The target is the bacterial addiction module toxin RelE.

Target sequence: MHPIYFYRDKDGNRPIAAYIAELTAKKDKDSRIKLNKIRDYIKALSEYGTRVGEPYIKHLNGDIWELRPLRDRILFAAWYQGGFVLLHQFIKKTQKTPAREIERAQKNLADLIERGVTYESE

Starting minibinder sequence: MSEEEKKELNRLLLMMYKDRAIEIIEDYEGGIEFSEEDLKEIAKRLSDALAKGNYDPETRKEVERLIEKIIEILRSR

The predicted pose of the binder on its target:
Amino acid sequence: MHPIYFYRDKDGNRPIAAYIAELTAKKDKDSRIKLNKIRDYIKALSEYGTRVGEPYIKHLNGDIWELRPLRDRILFAAWYQGGFVLLHQFIKKTQKTPAREIERAQKNLADLIERGVTYESE
Amino acid sequence: MSEEEKKELNRLLLMMYKDRAIEIIEDYEGGIEFSEEDLKEIAKRLSDALAKGNYDPETRKEVERLIEKIIEILRSR
């Protein structure tokens, strides 16, 4: 089992967790489908890590991996104690992940490291 | 890995390859650039997962239609 963490910025905002909460609140069919798939893919990441590989994840660049629930993309990286941190979410519009999305995930990862964020039951 | 764990993993893989197939077929139909290598891999993985599991007739038919659609796309190239 791999712990799953959510990026949080210096103000305590957690953009991916907020996105999931937004989908939960909407109650429409499309939001429920997106929510269920995101949950399934995160669960698969927690259970199997990167061992299963494609199709549900893809390694992009350096430390950044991509989780692929339907058209949602969730960029993540390995974290301490065999965990993963979810860094950035976007909606796929092209086959290749745009460089700007990878750069956002890298920036968020660097931000966590620079601030010395820990996710243990601190 | 236990037999129950293998069955669950196969079901998960089938679900995820179905998702990927639908996405890429939609990209093709929308005129978006697609990966022939990904289509070939998806068709193979769907066939493998279908052969390894016991799925209801509706699921089998849906997966077989996806595989056939992928083959049709690949042959049209």
């Amino acid at each position: 089992m791999h712990p799953i963490y959510f990026y949080r910025d210096k103000d305590g905002n957690r953009p991916i967790a907020a996105y999931i909460a937004e989908l939960t609140a909407k109650k429409d069919k499309d939001s429920r489908i997106k929510l269920n798939k995101i949950r399934d893919y995160i669960k698969a990441l927690s259970e199997y890590g990167t061992r299963v590989g494609e199709p549900y994840i893809k390694h992009l660049n350096g430390d950044i991996w991509e989780l692929r629930p339907l058209r949602d993309r969730i960029l993540f990286a390995a974290w301490y104690q065999g965990g993963f941190v979810l860094l950035h979410q976007f909606i796929k519009k092209t086959q290749k992940t745009p460089a700007r999305e990878i750069e956002r995930a890298q920036k968020n990862l660097a931000d966590l490291i620079e601030r010395g964020v820990t996710y243990e039951s601190e | 890995m236990s037999e129950e764990e293998k069955k669950e993993l196969n079901r998960l893989l089938l679900m995820m390859y179905k998702d990927r197939a639908i996405e890429i077929i939609e990209d093709y139909e929308g005129g978006i650039e697609f990966s022939e290598e990904d289509l070939k891999e998806i068709a193979k993985r769907l066939s493998d997962a279908l052969a390894k599991g016991n799925y209801d007739p509706e699921t089998r038919k849906e997966v077989e239609r996806l595989i056939e659609k992928i083959i049709e796309i690949l042959r049209s190239r």

All structures and binding changes described here come from computational prediction, and none has been measured.

## Mutant 1

Together, M15→K, M16→F, D27→L and F34→N are predicted to be very harmful relative to the starting design, the first baseline. In the binder's first helix, M15 lies against target D40, M16 against target Y41 and Y56, and D27 forms salt bridges with target R71 and K92. Binder loop residue F34 only grazes target Q95. The mutant cannot be placed reliably on RelE, and no single replacement can be blamed.

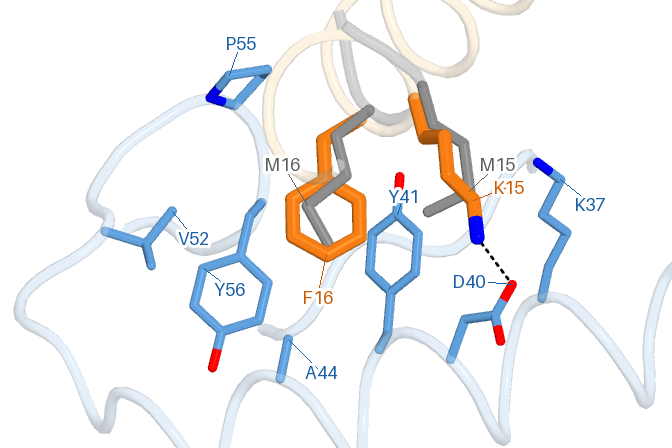
M16→F and M15→K near target D40, Y41 and Y56, with old side chains gray, new ones orange and target residues blue. Each close-up shows one of several predicted models, with close polar atoms joined by dashes; the text counts only contacts that most of the models share.

## Mutant 2

The set Y17→L, E26→S, D27→S and K40→E is predicted to be severely harmful. In the baseline, binder Y17 hydrogen-bonds to the backbone of target E54, binder E26 and D27 both pair with target R71, and binder K40 has no stable partner. Removing both acids plausibly costs attraction, though no dependable pose emerges to confirm this.

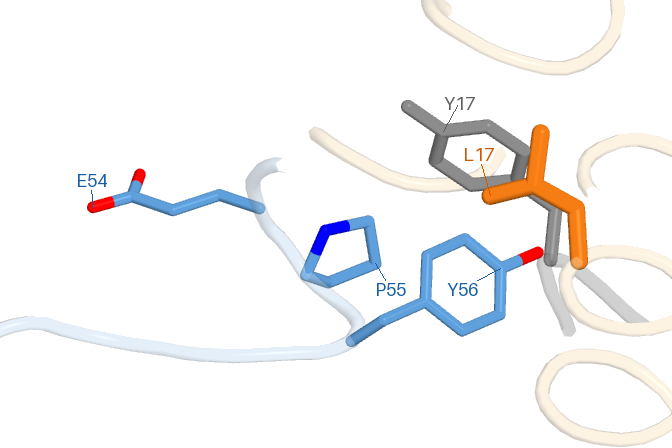
Y17→L beside target E54, P55 and Y56.

## Mutant 3

E26→K alone is predicted to be very harmful. The binder's glutamate forms a salt bridge with target R71, and with lysine there the binding mode becomes uncertain. Repulsion between the new positive charge and that arginine is a likely cause.

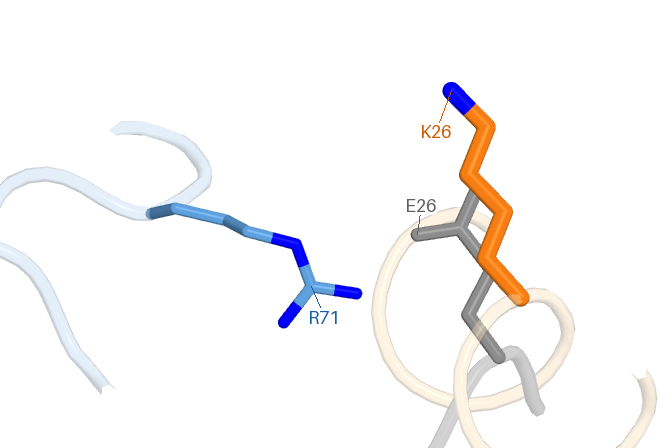
E26→K next to target R71.

## Mutant 4

Combining L12→F, R20→E, E23→L and D27→A is predicted to be highly harmful. In the baseline, binder L12 rests against target A44 and Y48, while binder R20 sits near the like charges of target R68, R73 and K92. Binder E23 bridges to target R73 and K92. Losing this acid along with D27 may outweigh any relief of repulsion, but the mutant's placement is too doubtful to tell.

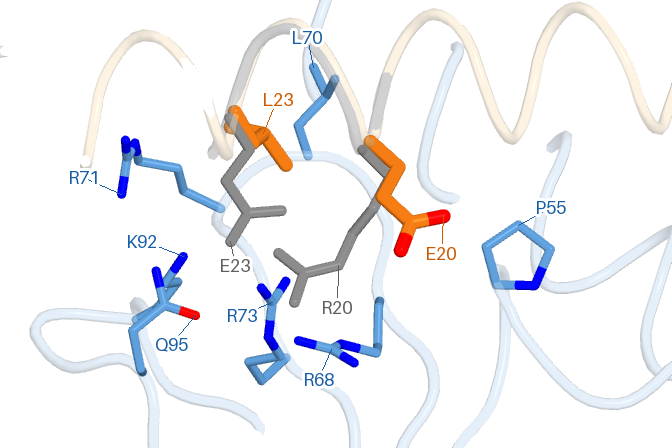
R20→E and E23→L, overlaid on the baseline pose, near target R68, R73 and K92.

## Mutant 5

Y17→L, R20→E, I32→E and D48→P are predicted to be harmful as a group. Binder E20 gains a salt bridge to target R68, and binder L17 meets target Y56. However, the pose shifts, separating binder L12 from target Y48 and breaking the hydrogen bond from binder D19 to target Y41. Binder positions 32 and 48 make no lasting contact, although proline could disturb the second helix.

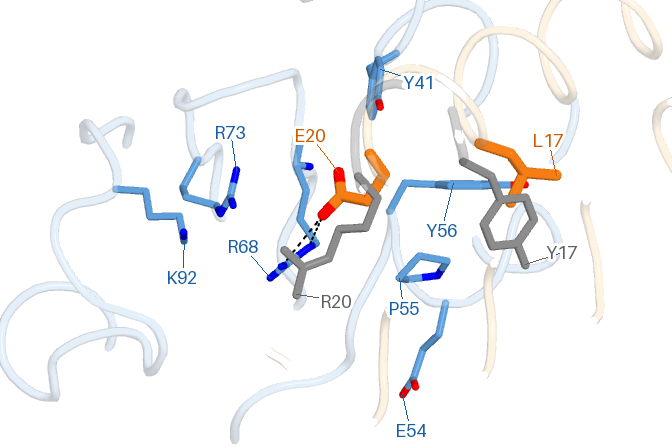
R20→E and Y17→L with target E54, Y56 and R68.

## Mutant 6

The pair M15→K and M16→G is predicted to be very helpful, and both enter the baseline. Binder K15 turns a simple contact with target D40 into a salt bridge. The backbones of binder G16 and L12 now hydrogen-bond to target Y56, and binder R20 bonds to target Y41. Glycine may let the tyrosine reach the helix backbone, which would fit the poor result of mutant 1, where K15 accompanies a bulky F16. Neither replacement is tested alone, so the credit stays with the pair.

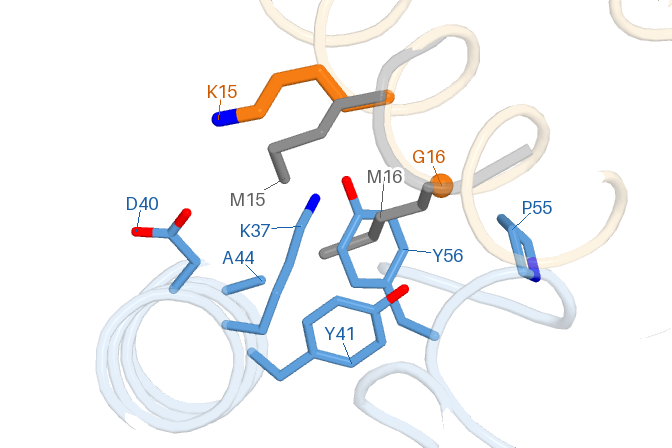
M16→G and M15→K facing target D40, Y41 and Y56.

## Mutant 7

On this baseline, D27→L is predicted to be very harmful. Leucine still touches target R71 but cannot keep the salt bridges to target R71 and K92. Farther along, the hydrogen bond from binder G16 to target Y56 also disappears. Nonpolar contact seems a poor substitute for charge pairing here.

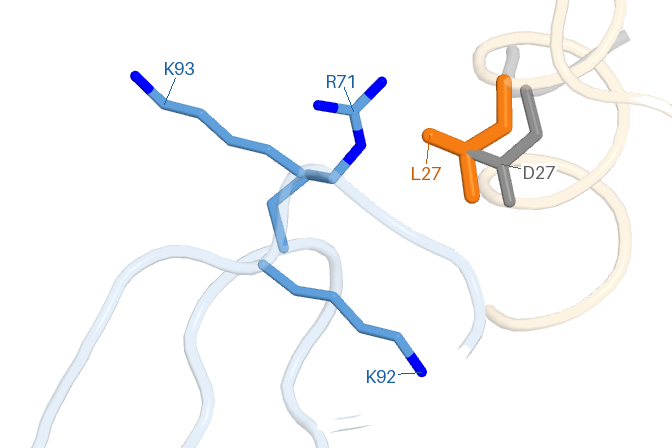
D27→L near target R71, K92 and K93.

## Mutant 8

The replacement D19→I is predicted to be severely harmful. The binder's aspartate fits against target K37, Y41 and L70, making a salt bridge with the lysine and a hydrogen bond with the tyrosine. Isoleucine can supply neither polar interaction, which may explain why no convincing complex is predicted.

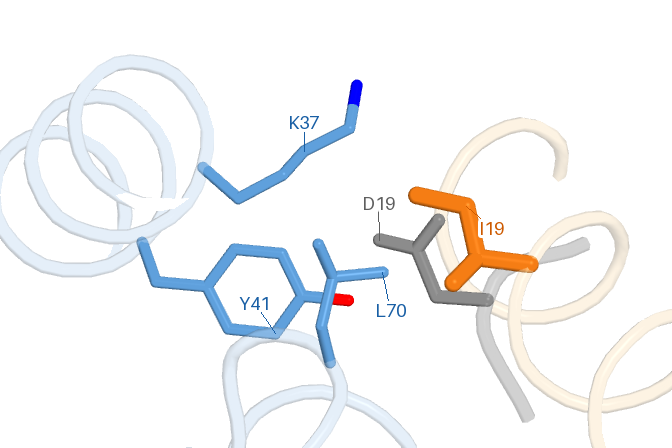
D19→I among target K37, Y41 and L70.

## Mutant 9

A mutant carrying L12→F, Y17→H, R20→E and E23→V is predicted to be very harmful to binding. These positions anchor much of the first helix: L12 meets target Y48 and Y56, Y17 and R20 meet target P55, and E23 pairs with target R73 and K92. Valine cannot preserve those salt bridges, but without a trustworthy pose the individual effects remain unresolved.

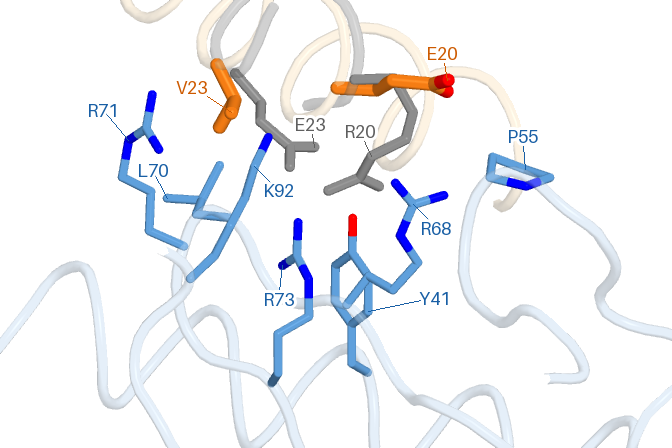
R20→E and E23→V, superimposed on the baseline pose, with target R68, R73 and K92.

## Mutant 10

E33→A is predicted to be harmless, with essentially no change, and is not carried forward. Either residue in this binder loop only brushes target Q95, suggesting that the side chain contributes little.

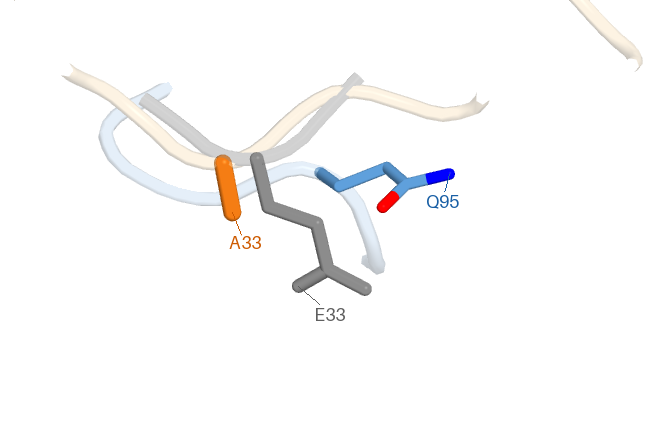
E33→A beside target Q95.

## Mutant 11

Introduced together, E8→Y, L12→Q, Y17→I and D27→W are predicted to be highly harmful. Binder E8 is marginal to the interface, whereas L12 lies against target Y48 and Y56, and Y17 against target P55. No reliable arrangement is found for the mutant. A polar residue at binder position 12 and the loss of the acid at 27 are both plausible liabilities.

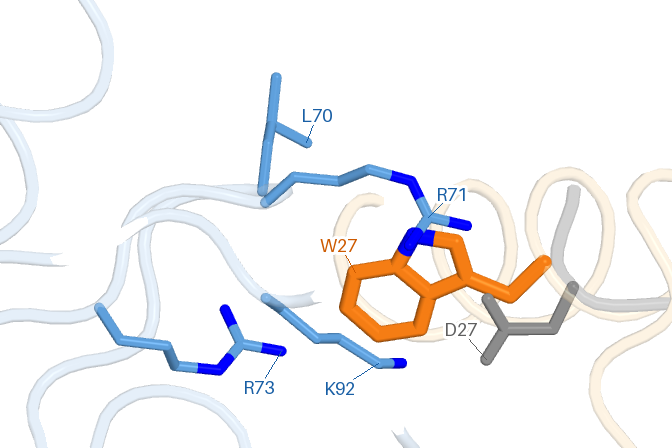
D27→W, laid over the baseline pose, near target L70, R71, R73 and K92.

## Mutant 12

By itself, Y17→R is predicted to be very harmful. Arginine keeps the contact with target P55, but nearby binder R20 loses its hydrogen bonds to target Y41 and to the backbones of target P55 and R68. It also ends up close to target K92. The damage may therefore be indirect, with one arginine unsettling another a helical turn away.

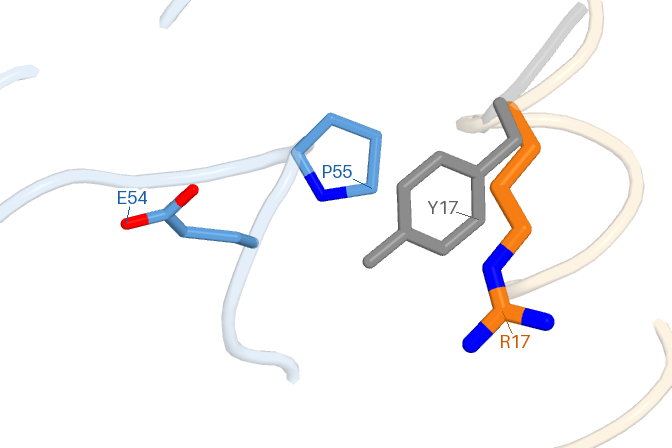
Y17→R next to target E54 and P55.

## Mutant 13

L9→F is predicted to be helpful and joins the baseline. Leucine at this early position in the binder's first helix has no consistent partner, whereas phenylalanine reaches target Y48 and V52. The larger ring probably covers hydrophobic surface that leucine misses. Binder E23 also picks up a salt bridge to target R68.

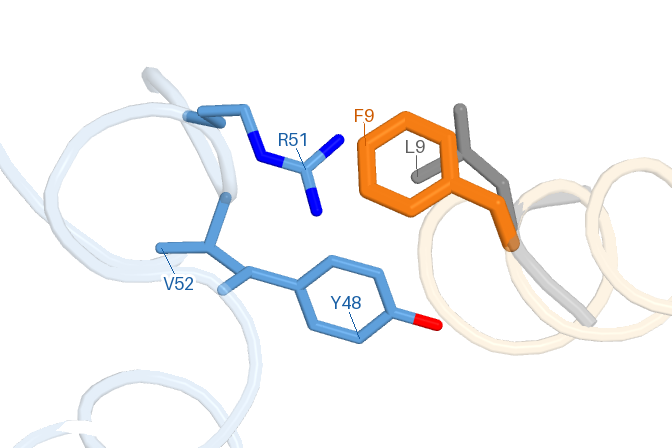
L9→F with target Y48, R51 and V52.

## Mutant 14

The combination K18→M, F34→E, D38→E and E41→R is predicted to be helpful, and all four are kept. From the binder's second helix, R41 forms a salt bridge with target E54, which also gains a hydrogen bond from binder Y17. Binder M18 and E38 have no steady partners, and E34 merely skims target Q95. The new bridge is an appealing explanation, but no mutant isolates it. The gain comes despite binder R20 losing its hydrogen bonds to target Y41 and P55.

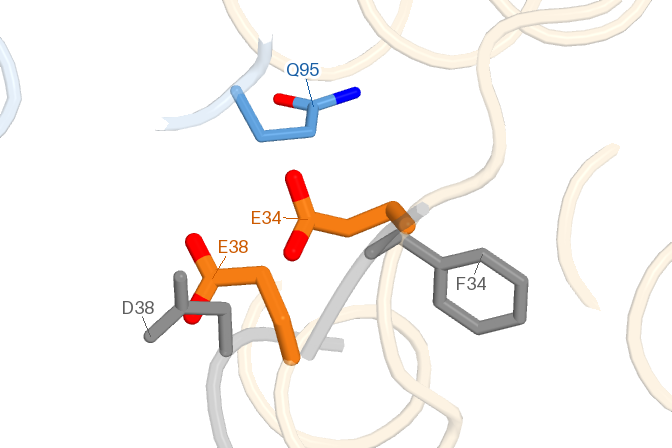
F34→E and D38→E near target Q95.

## Mutant 15

L12→A with E23→L is predicted to be harmful. Alanine keeps the backbone hydrogen bond to target Y56 but gives up leucine's fit against target A44, Y48 and Y56. Binder L23 touches target L70 and R71, without the former salt bridges to target R73 and K92. Either loss could matter, as could the broken bond between binder G16 and target Y56.

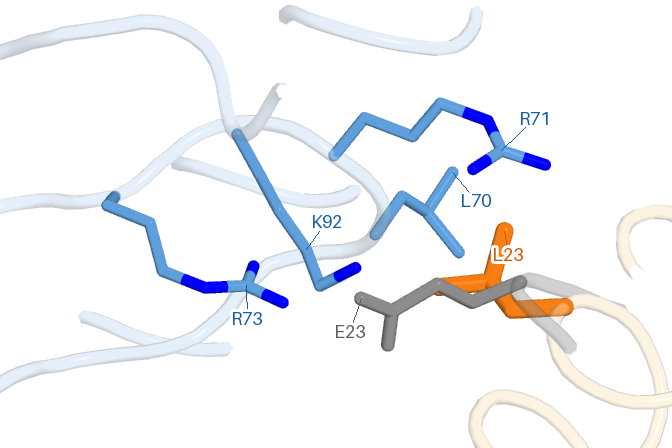
E23→L among target L70, R71, R73 and K92.

## Mutant 16

The single replacement D27→Y is predicted to be harmful. Tyrosine lies along target R71 and K92 and hydrogen-bonds to the latter's backbone. Those contacts apparently do not repay the loss of aspartate's salt bridges to both residues and its hydrogen bond to target Q95.

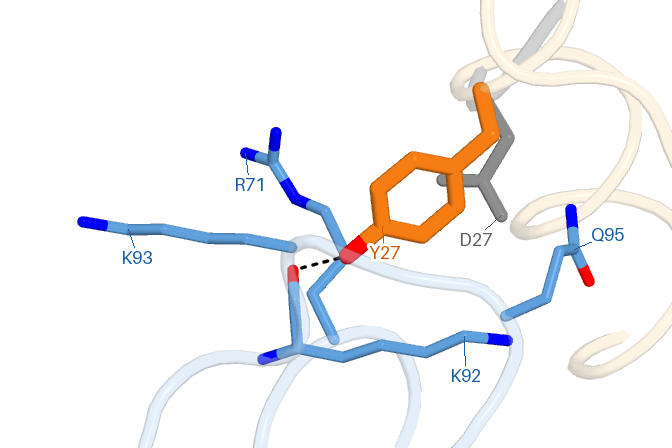
D27→Y beside target R71, K92 and Q95.

## Mutant 17

Tested alone, Y17→L is predicted to be harmless, about level with the baseline, which keeps its tyrosine. Leucine retains contact with target P55 but loses target E54. New contacts may compensate, as binder R20 meets target P55 and binder R45 hydrogen-bonds to the backbone of target E54.

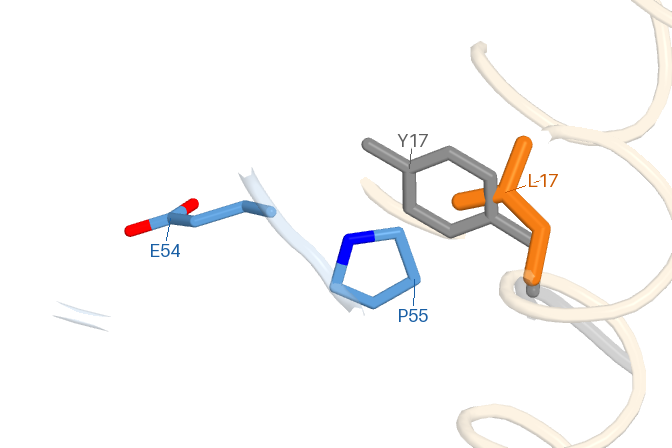
Y17→L facing target E54 and P55.

## Mutant 18

At the same position, Y17→M is predicted to be harmful. Like leucine, methionine keeps target P55, loses target E54 and brings the same new contacts from binder R20 and R45. The contacts do not explain why the two differ.

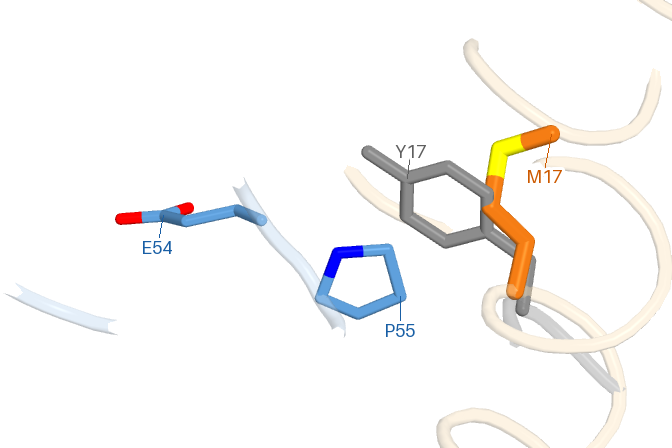
Y17→M facing target E54 and P55.

## What the predictions favor

The best design is mutant 14, predicted to bind far better than the start. It carries L9→F, M15→K, M16→G, K18→M, F34→E, D38→E and E41→R.

Final sequence: MSEEEKKEFNRLLLKGYMDRAIEIIEDYEGGIEESEEELKRIAKRLSDALAKGNYDPETRKEVERLIEKIIEILRSR

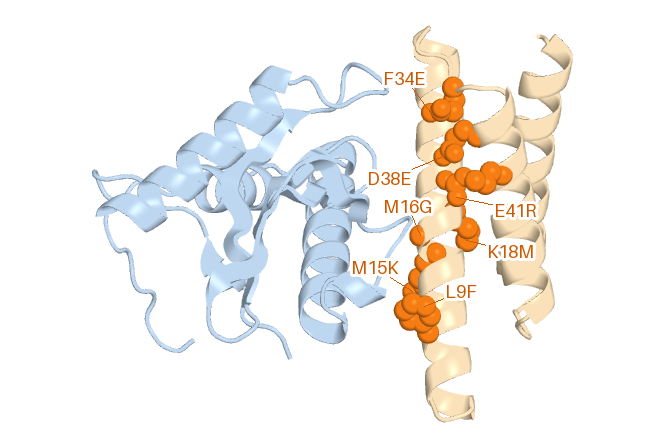
The final complex, with RelE pale blue, the binder pale orange and side chains that differ from the start as orange spheres.

The predictions favor a first helix that is hydrophobic toward one end of its binding face and acidic toward the other. Binder F9 and L12 cover the patch formed by target A44, Y48, V52 and Y56. Glycine at binder position 16, introduced with lysine at 15, offers its backbone to target Y56. Binder D19 then pairs with target K37 and Y41, E23 with target R73 and K92, and D27 with target R71 and K92. Single replacements support the acids at 19 and 27, and at 26 in the starting design, while the case for 23 rests on combined mutants.

Beside target E54 and P55, the predictions favor tyrosine or leucine at binder position 17 over methionine and especially arginine. An arginine at binder position 41 can reach target E54, though its separate value is untested. The predictions argue against exchanging the interface acids for hydrophobic residues or placing a positive charge opposite target R71. Reversing binder R20 also calls for caution: despite its positively charged neighbors on the target, every combination containing R20→E is predicted to be harmful.